# A helical minibinder against ATP synthase subunit delta

The target is subunit delta of ATP synthase from Eubacterium, possibly a single domain of it. The site lies across short helices and adjoining loops, where hydrophobic side chains sit among charged ones. The binder is a 69-residue miniprotein that meets this surface with helix 1.

Target sequence: MAKSVEKVYGQALFDAAVEKSKVDDLYDGAISLKDILVKEKDLLTMLNNPRITEEEKNDIIDKVFADKLDGELIGLIKLMVKNNRQKNMIGVLDFFISKIKELKKIGIVKVISAEELSKENKDEIEQKILSTTEYVSLEVKYVVDKDILGGLIIRLGDRVVDSSLKTKLEKISRELSKIMLEMQ

Starting binder sequence: GDDDEDAAEDRRLFRRMIDLAAQLFAIKFELKLLGDGDPERRLRARERYGAIFEEYKAVVREIRRRAAQ

Structure prediction before any mutation:
Amino acid sequence: MAKSVEKVYGQALFDAAVEKSKVDDLYDGAISLKDILVKEKDLLTMLNNPRITEEEKNDIIDKVFADKLDGELIGLIKLMVKNNRQKNMIGVLDFFISKIKELKKIGIVKVISAEELSKENKDEIEQKILSTTEYVSLEVKYVVDKDILGGLIIRLGDRVVDSSLKTKLEKISRELSKIMLEMQ
Amino acid sequence: GDDDEDAAEDRRLFRRMIDLAAQLFAIKFELKLLGDGDPERRLRARERYGAIFEEYKAVVREIRRRAAQ
């Protein structure tokens, strides 16, 4: 088993967040940092430029992020840039964010429906999930996919509940095909 | 000599370009953190961005002009 760069750096940041009691601050900072790196891809490209010295890269990082990010995140950015791990930075932040969500018992849910759900239906689904799981809060993505024909598909972590009409019809179709083969 | 002065000027322009780019990214991050709040501060940040972007473009044009010589 090889440790990924994301696990090594992300776990180190997680351990620092817990040890220094900065979980919420580093969580919010990591989300903000990820968002800007995704939106402004040229920043990581600039930090990967071999014509820019390590000292100059550190100055850029400070100019962009000082007074806006906690020192632990600034230190992580500088360390990853020093080690030429710029391409892994978003993955490291994703690993860290995921670890914090596990710590906070935040359930990550995807709900797929054939038609847009009402606010009342969304509330009922979310309350049902909270009442039947260990999660204390949810982050829910609602997706409309008319190809399921009806019903719901709920993805919660590794678990999937599929009550879609598409799946029910596919099941009926297989049963009919089996019956027809047996009659021959 | 002249080669040394040209190399020094190219390094100066490159460093200036990088500094201006960093300032532009800093403003983008400031705006991200402000979100929809504080409209006066957001307006001033956009005005600063515009001014810096014009200087950035001028420096890039000069770098390109010197490279074409």

All structures and binding effects here are predictions and may be mistaken. Each trial makes one mutation in the binder and is compared with the best design so far.

## The ends and middle of the binding face

Trial 1, L33P, is predicted to weaken binding sharply. Binder Leu33 lies against target Lys68 near the end of helix 1, and with proline the complex cannot be placed reliably. Proline lacks the amide hydrogen that a helix uses, so it may distort the backbone as well as remove the contact.

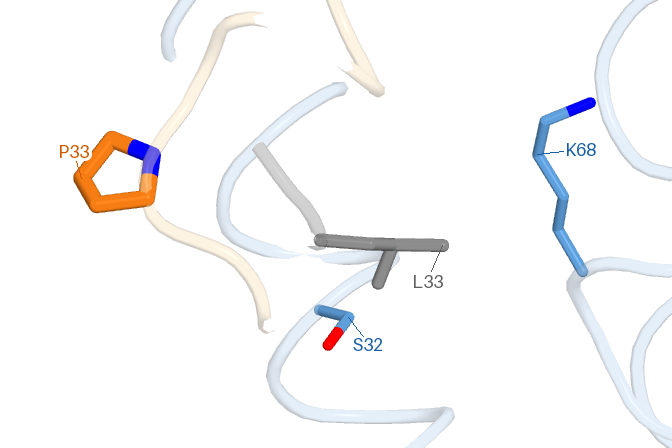
L33P overlaid on the earlier pose near target Ser32 and Lys68, with the old side chain gray, the new one orange and target residues blue. Dashes in these pictures mark polar contacts in a single prediction; the text counts only contacts that most of the models share.

In trial 2, F14L comes out behind in the prediction. Toward the other end of helix 1, Phe14 rests on target loop residues Arg51 and Ile52. Leucine keeps no steady contact, probably because it has less reach, and binder Ile18 also loses target Met46.

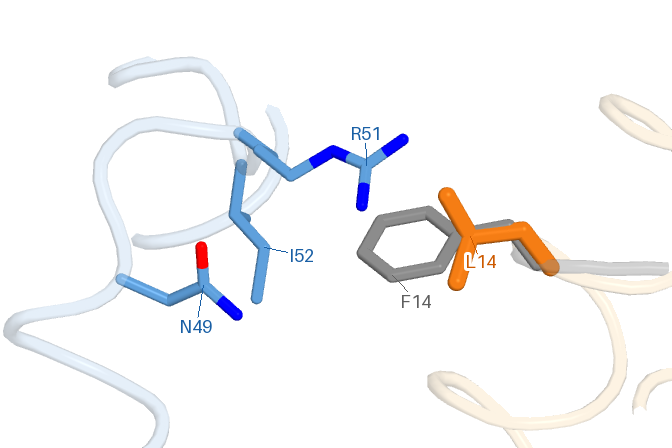
F14L beside target Asn49, Arg51 and Ile52.

With F25N in trial 3, computed binding goes down steeply. Binder Phe25 sits mid-face, touching target Glu40, Asp42, Leu43, Met46 and Val64. Asparagine yields no dependable pose, suggesting that a small polar group cannot cover this partly hydrophobic patch.

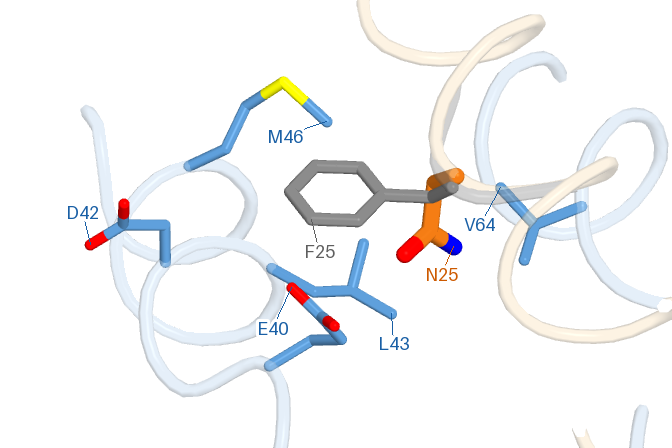
F25N overlaid on the earlier pose, with target Glu40, Asp42, Leu43, Met46 and Val64.

Trial 4 tests L33V, which is predicted to destabilize the complex greatly. As with proline, the binder's placement becomes uncertain. Both replacements are shorter than leucine and less suited to a helix, so either reach toward target Lys68 or helix stability may matter.

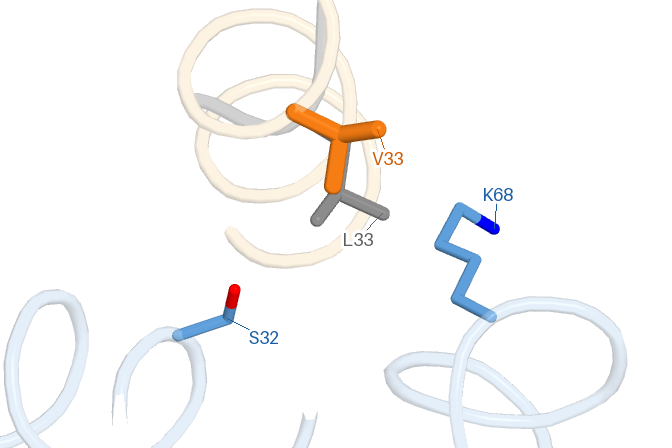
L33V near target Ser32 and Lys68.

## Helix 2 and the central hydrophobic patch

P39A, in trial 5, is predicted to boost binding and is carried forward. This binder position is in helix 2, and neither proline nor alanine touches the target steadily. The contacts do not explain the gain, though an effect on the binder's own fold is possible.

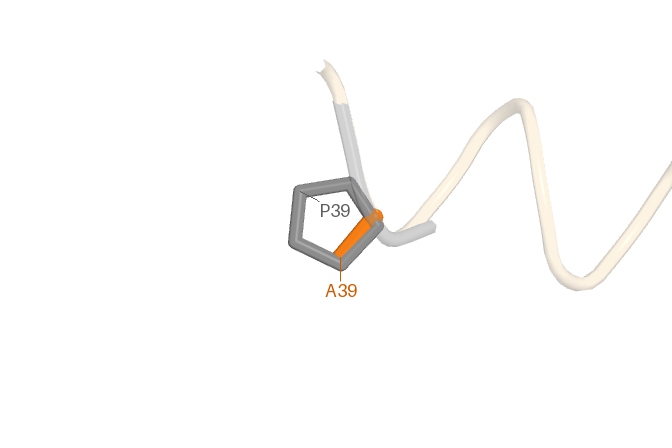
P39A, with no target residue close enough to draw.

Trial 6, A22W, is predicted to diminish binding severely. Binder Ala22 nestles against target Ile60 and Lys63, whereas the tryptophan variant has no reliable docked position. The helix probably lies too close to the target here to admit an indole ring.

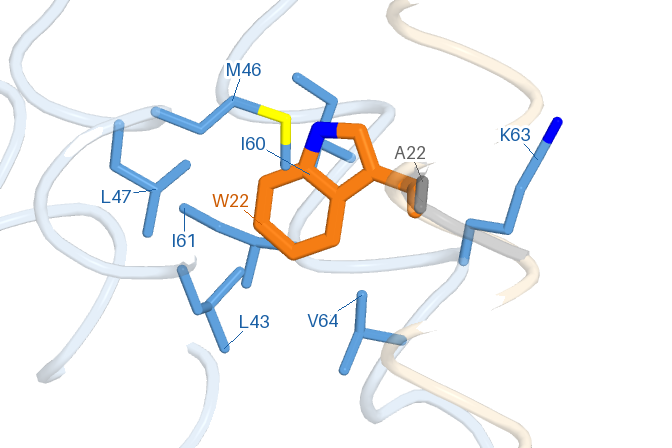
A22W overlaid on the earlier pose, among target Leu43, Met46, Leu47, Ile60, Ile61, Lys63 and Val64.

In trial 7, I18L is predicted to strengthen binding, and it joins P39A in the best design so far. In the P39A design, binder Ile18 touches only target Ile52. Leucine also reaches Met46 and Ile60, restoring contacts seen in the starting design. Branching farther from the backbone may suit both this hydrophobic patch and the helix.

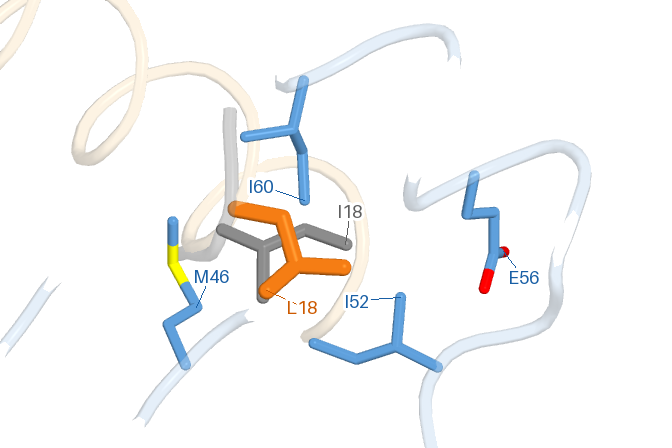
I18L with target Met46, Ile52, Glu56 and Ile60.

F25S comes out far behind in the prediction for trial 8. Serine, like asparagine, leaves the binding pose unresolved. Both remove the ring that covers target Leu43, Met46 and Val64, which points to a need for nonpolar bulk.

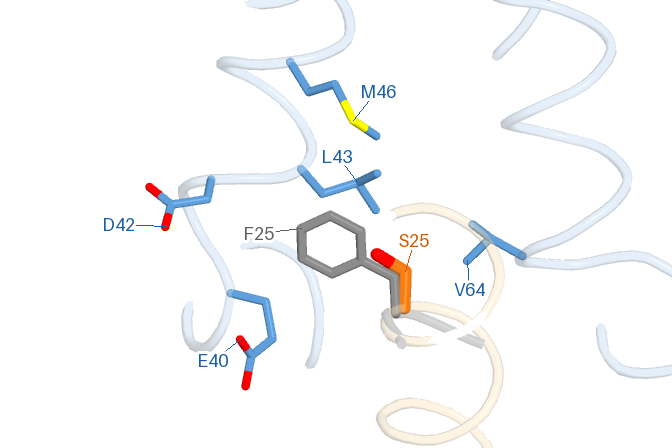
F25S overlaid on the earlier pose, with target Glu40, Asp42, Leu43, Met46 and Val64.

Trial 9 brings F29W, and computed binding drops markedly. Binder Phe29 fits among target Ser32, Ile36, Phe65, Lys68 and Leu69. Tryptophan keeps these neighbors and adds target Leu33, so lost contacts are not the explanation. The larger ring may strain a pocket that phenylalanine already fills.

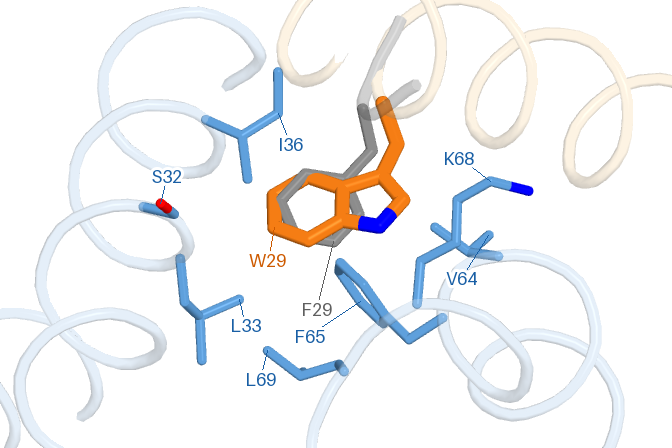
F29W among target Ser32, Leu33, Ile36, Val64, Phe65, Lys68 and Leu69.

## The target loop and the charged rim

In trial 10, F14M is predicted to weaken binding substantially. Methionine fails to hold the ring's contacts with target Arg51 and Ile52, and binder Arg11 loses its hydrogen bond to the Arg51 backbone. A flexible chain seems a poor substitute for a flat ring against this loop.

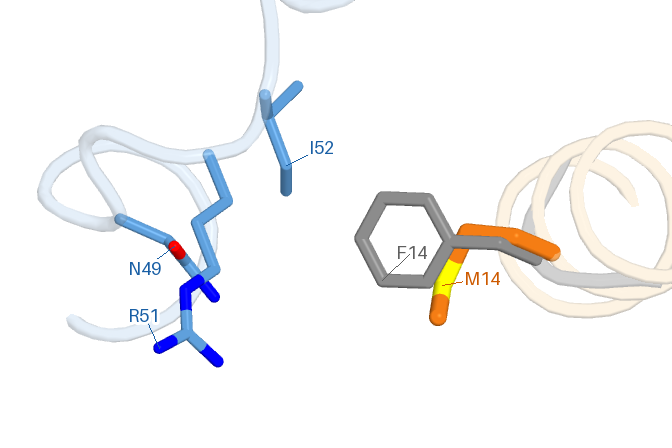
F14M beside target Asn49, Arg51 and Ile52.

Trial 11, K28E, is predicted to destabilize the complex strongly. Binder Lys28 lies along target Glu40 and forms a salt bridge with it. Glutamate gives no trustworthy pose, plausibly because it replaces that attraction with repulsion.

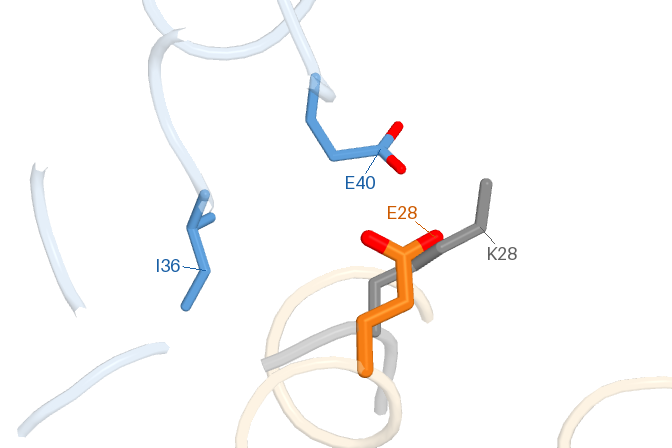
K28E overlaid on the earlier pose, near target Ile36 and Glu40.

With A26Q, trial 12 comes out well behind in the prediction. Binder Ala26 touches target Val64. Glutamine retains that contact and adds a hydrogen bond to the backbone of target Lys63, but binder Leu18 loses target Met46. The longer side chain may shift the helix at a cost that the new bond cannot repay.

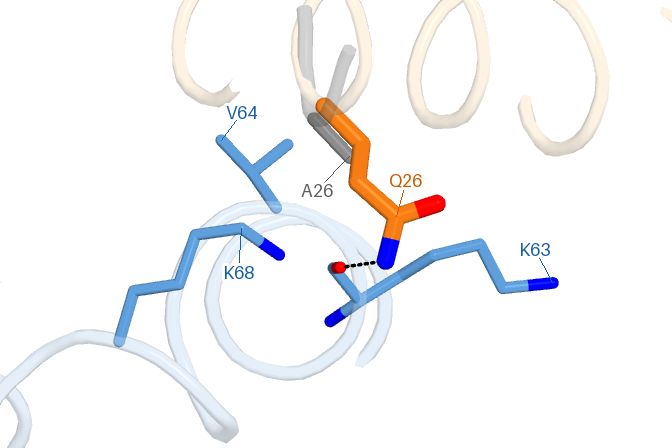
A26Q with target Lys63, Val64 and Lys68.

L18Y, in trial 13, is predicted to diminish binding greatly. Tyrosine keeps target Met46 and Ile52 and hydrogen-bonds to Asn49, but gives up Ile60. Binder Phe14 also loses target Ile52, while binder Arg11 loses its hydrogen bond to target Arg51 and its salt bridge with Glu56. The bulky ring appears to unseat this end of the helix.

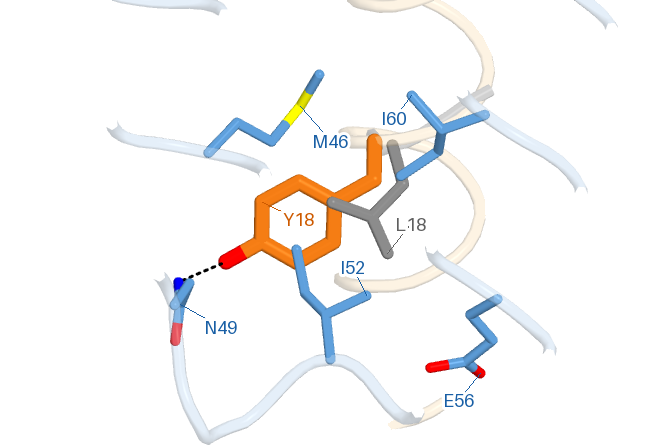
L18Y among target Met46, Asn49, Ile52, Glu56 and Ile60.

In trial 14, E30M sends computed binding far down. Binder Glu30, in helix 1, only grazes target Lys68, and methionine makes no steady contact. So small a contact change hardly explains the result, although a negative charge near that lysine may help.

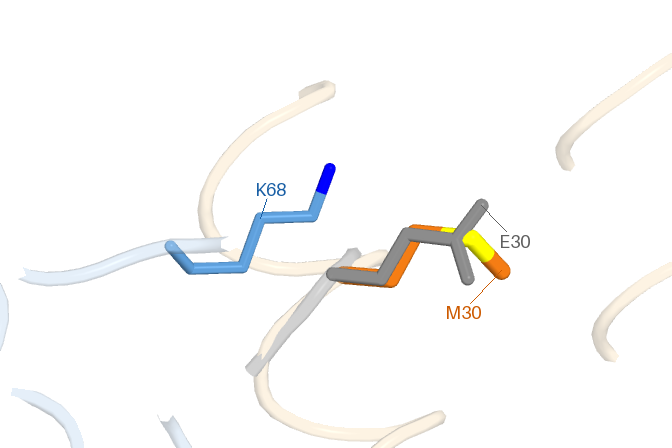
E30M near target Lys68.

Trial 15, K28V, is predicted to weaken binding severely. Valine cannot form the salt bridge with target Glu40, and no reliable pose emerges. Since neutral and acidic replacements both fare badly, losing lysine's charge and reach may be enough, even without repulsion.

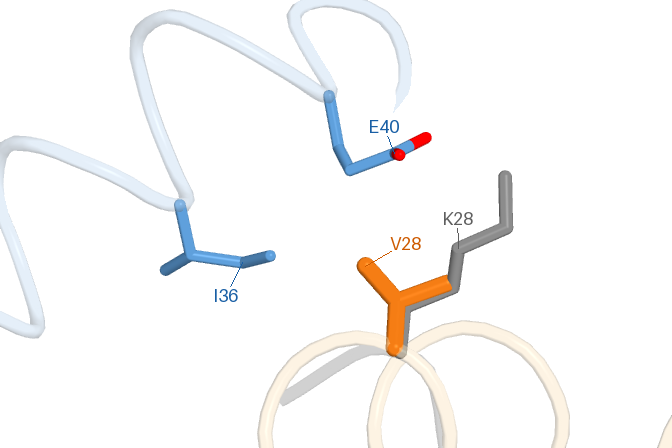
K28V overlaid on the earlier pose, near target Ile36 and Glu40.

## The loop and helix flanking the central patch

Trial 16 repeats F14L, now alongside P39A and I18L, and it comes out far behind in the prediction. Leucine again loses hold of target Arg51 and Ile52. The leucine at binder position 18 evidently does not compensate for the missing ring.

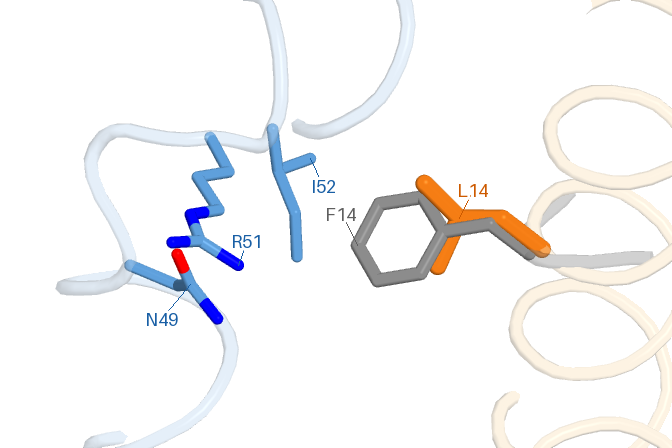
F14L with target Asn49, Arg51 and Ile52.

For F14Y, in trial 17, computed binding goes down. Tyrosine only brushes target Arg51, Ile52 and Glu56. Binder Leu18 gains target Glu56 but loses Met46, and binder Arg11 loses its hydrogen bond to the Arg51 backbone. The loss is milder than with leucine or methionine in this background, suggesting that the ring helps while its hydroxyl disturbs the fit.

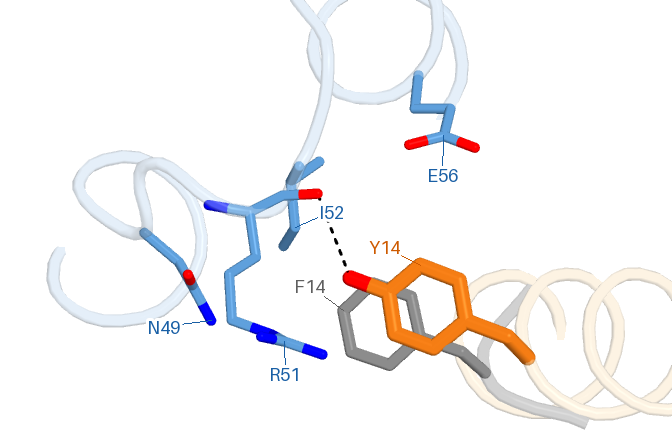
F14Y beside target Asn49, Arg51, Ile52 and Glu56.

In trial 18, K32I is predicted to stabilize the complex, and it is kept. Binder Lys32, late in helix 1, touches target Asp35 and forms a salt bridge with it. Isoleucine gives up the bridge but stays against Asp35 and also reaches Ile36. Covering that hydrophobic residue may be worth more than an ion pair at the edge of the site.

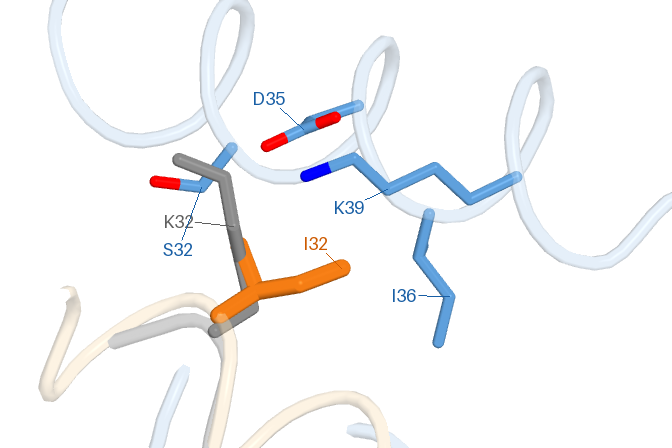
K32I with target Ser32, Asp35, Ile36 and Lys39.

## The whole interface

The best design overall carries P39A, I18L and K32I. It comes out far ahead of the starting design in the prediction, with a confidently modelled interface.

Final binder sequence: GDDDEDAAEDRRLFRRMLDLAAQLFAIKFELILLGDGDAERRLRARERYGAIFEEYKAVVREIRRRAAQ

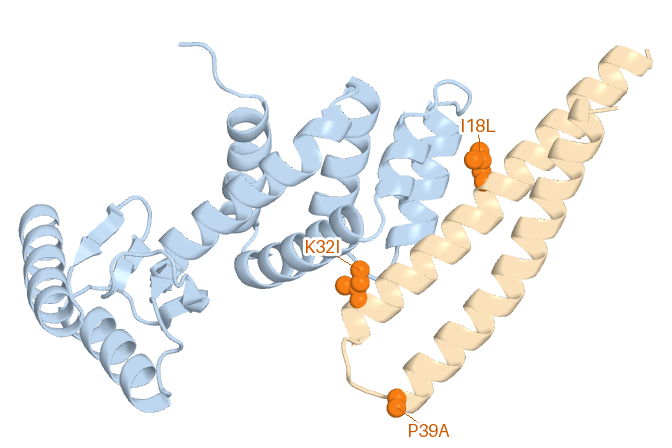
The final complex, with the target pale blue, the binder pale orange and side chains that differ from the start as orange spheres.

## What this target wants

The predictions favor a helix with a closely fitted hydrophobic face. On the binder, that means phenylalanine at 14 against the target's Arg51–Ile52 loop, at 25 over Leu43, Met46 and Val64, and at 29 between Ile36, Phe65 and Leu69. Leucine suits binder positions 18 and 33, isoleucine suits 32, and the close approaches at 22 and 26 favor alanine. Away from the interface, alanine is preferred to proline at 39.

At the rim, the predictions favor keeping binder Lys28 opposite target Glu40, and binder Glu30 near target Lys68. The final model also pairs binder Arg11 with target Glu56 and binder Asp19 with target Lys63, and sets binder Arg15 against Glu56, though no trial mutates these positions.

The predictions argue against enlarging the side chains at binder positions 18, 22, 26 and 29, replacing the rings at 14 and 25, and putting proline or valine at 33. An added contact or hydrogen bond does not by itself improve predicted binding, particularly when neighboring residues lose theirs.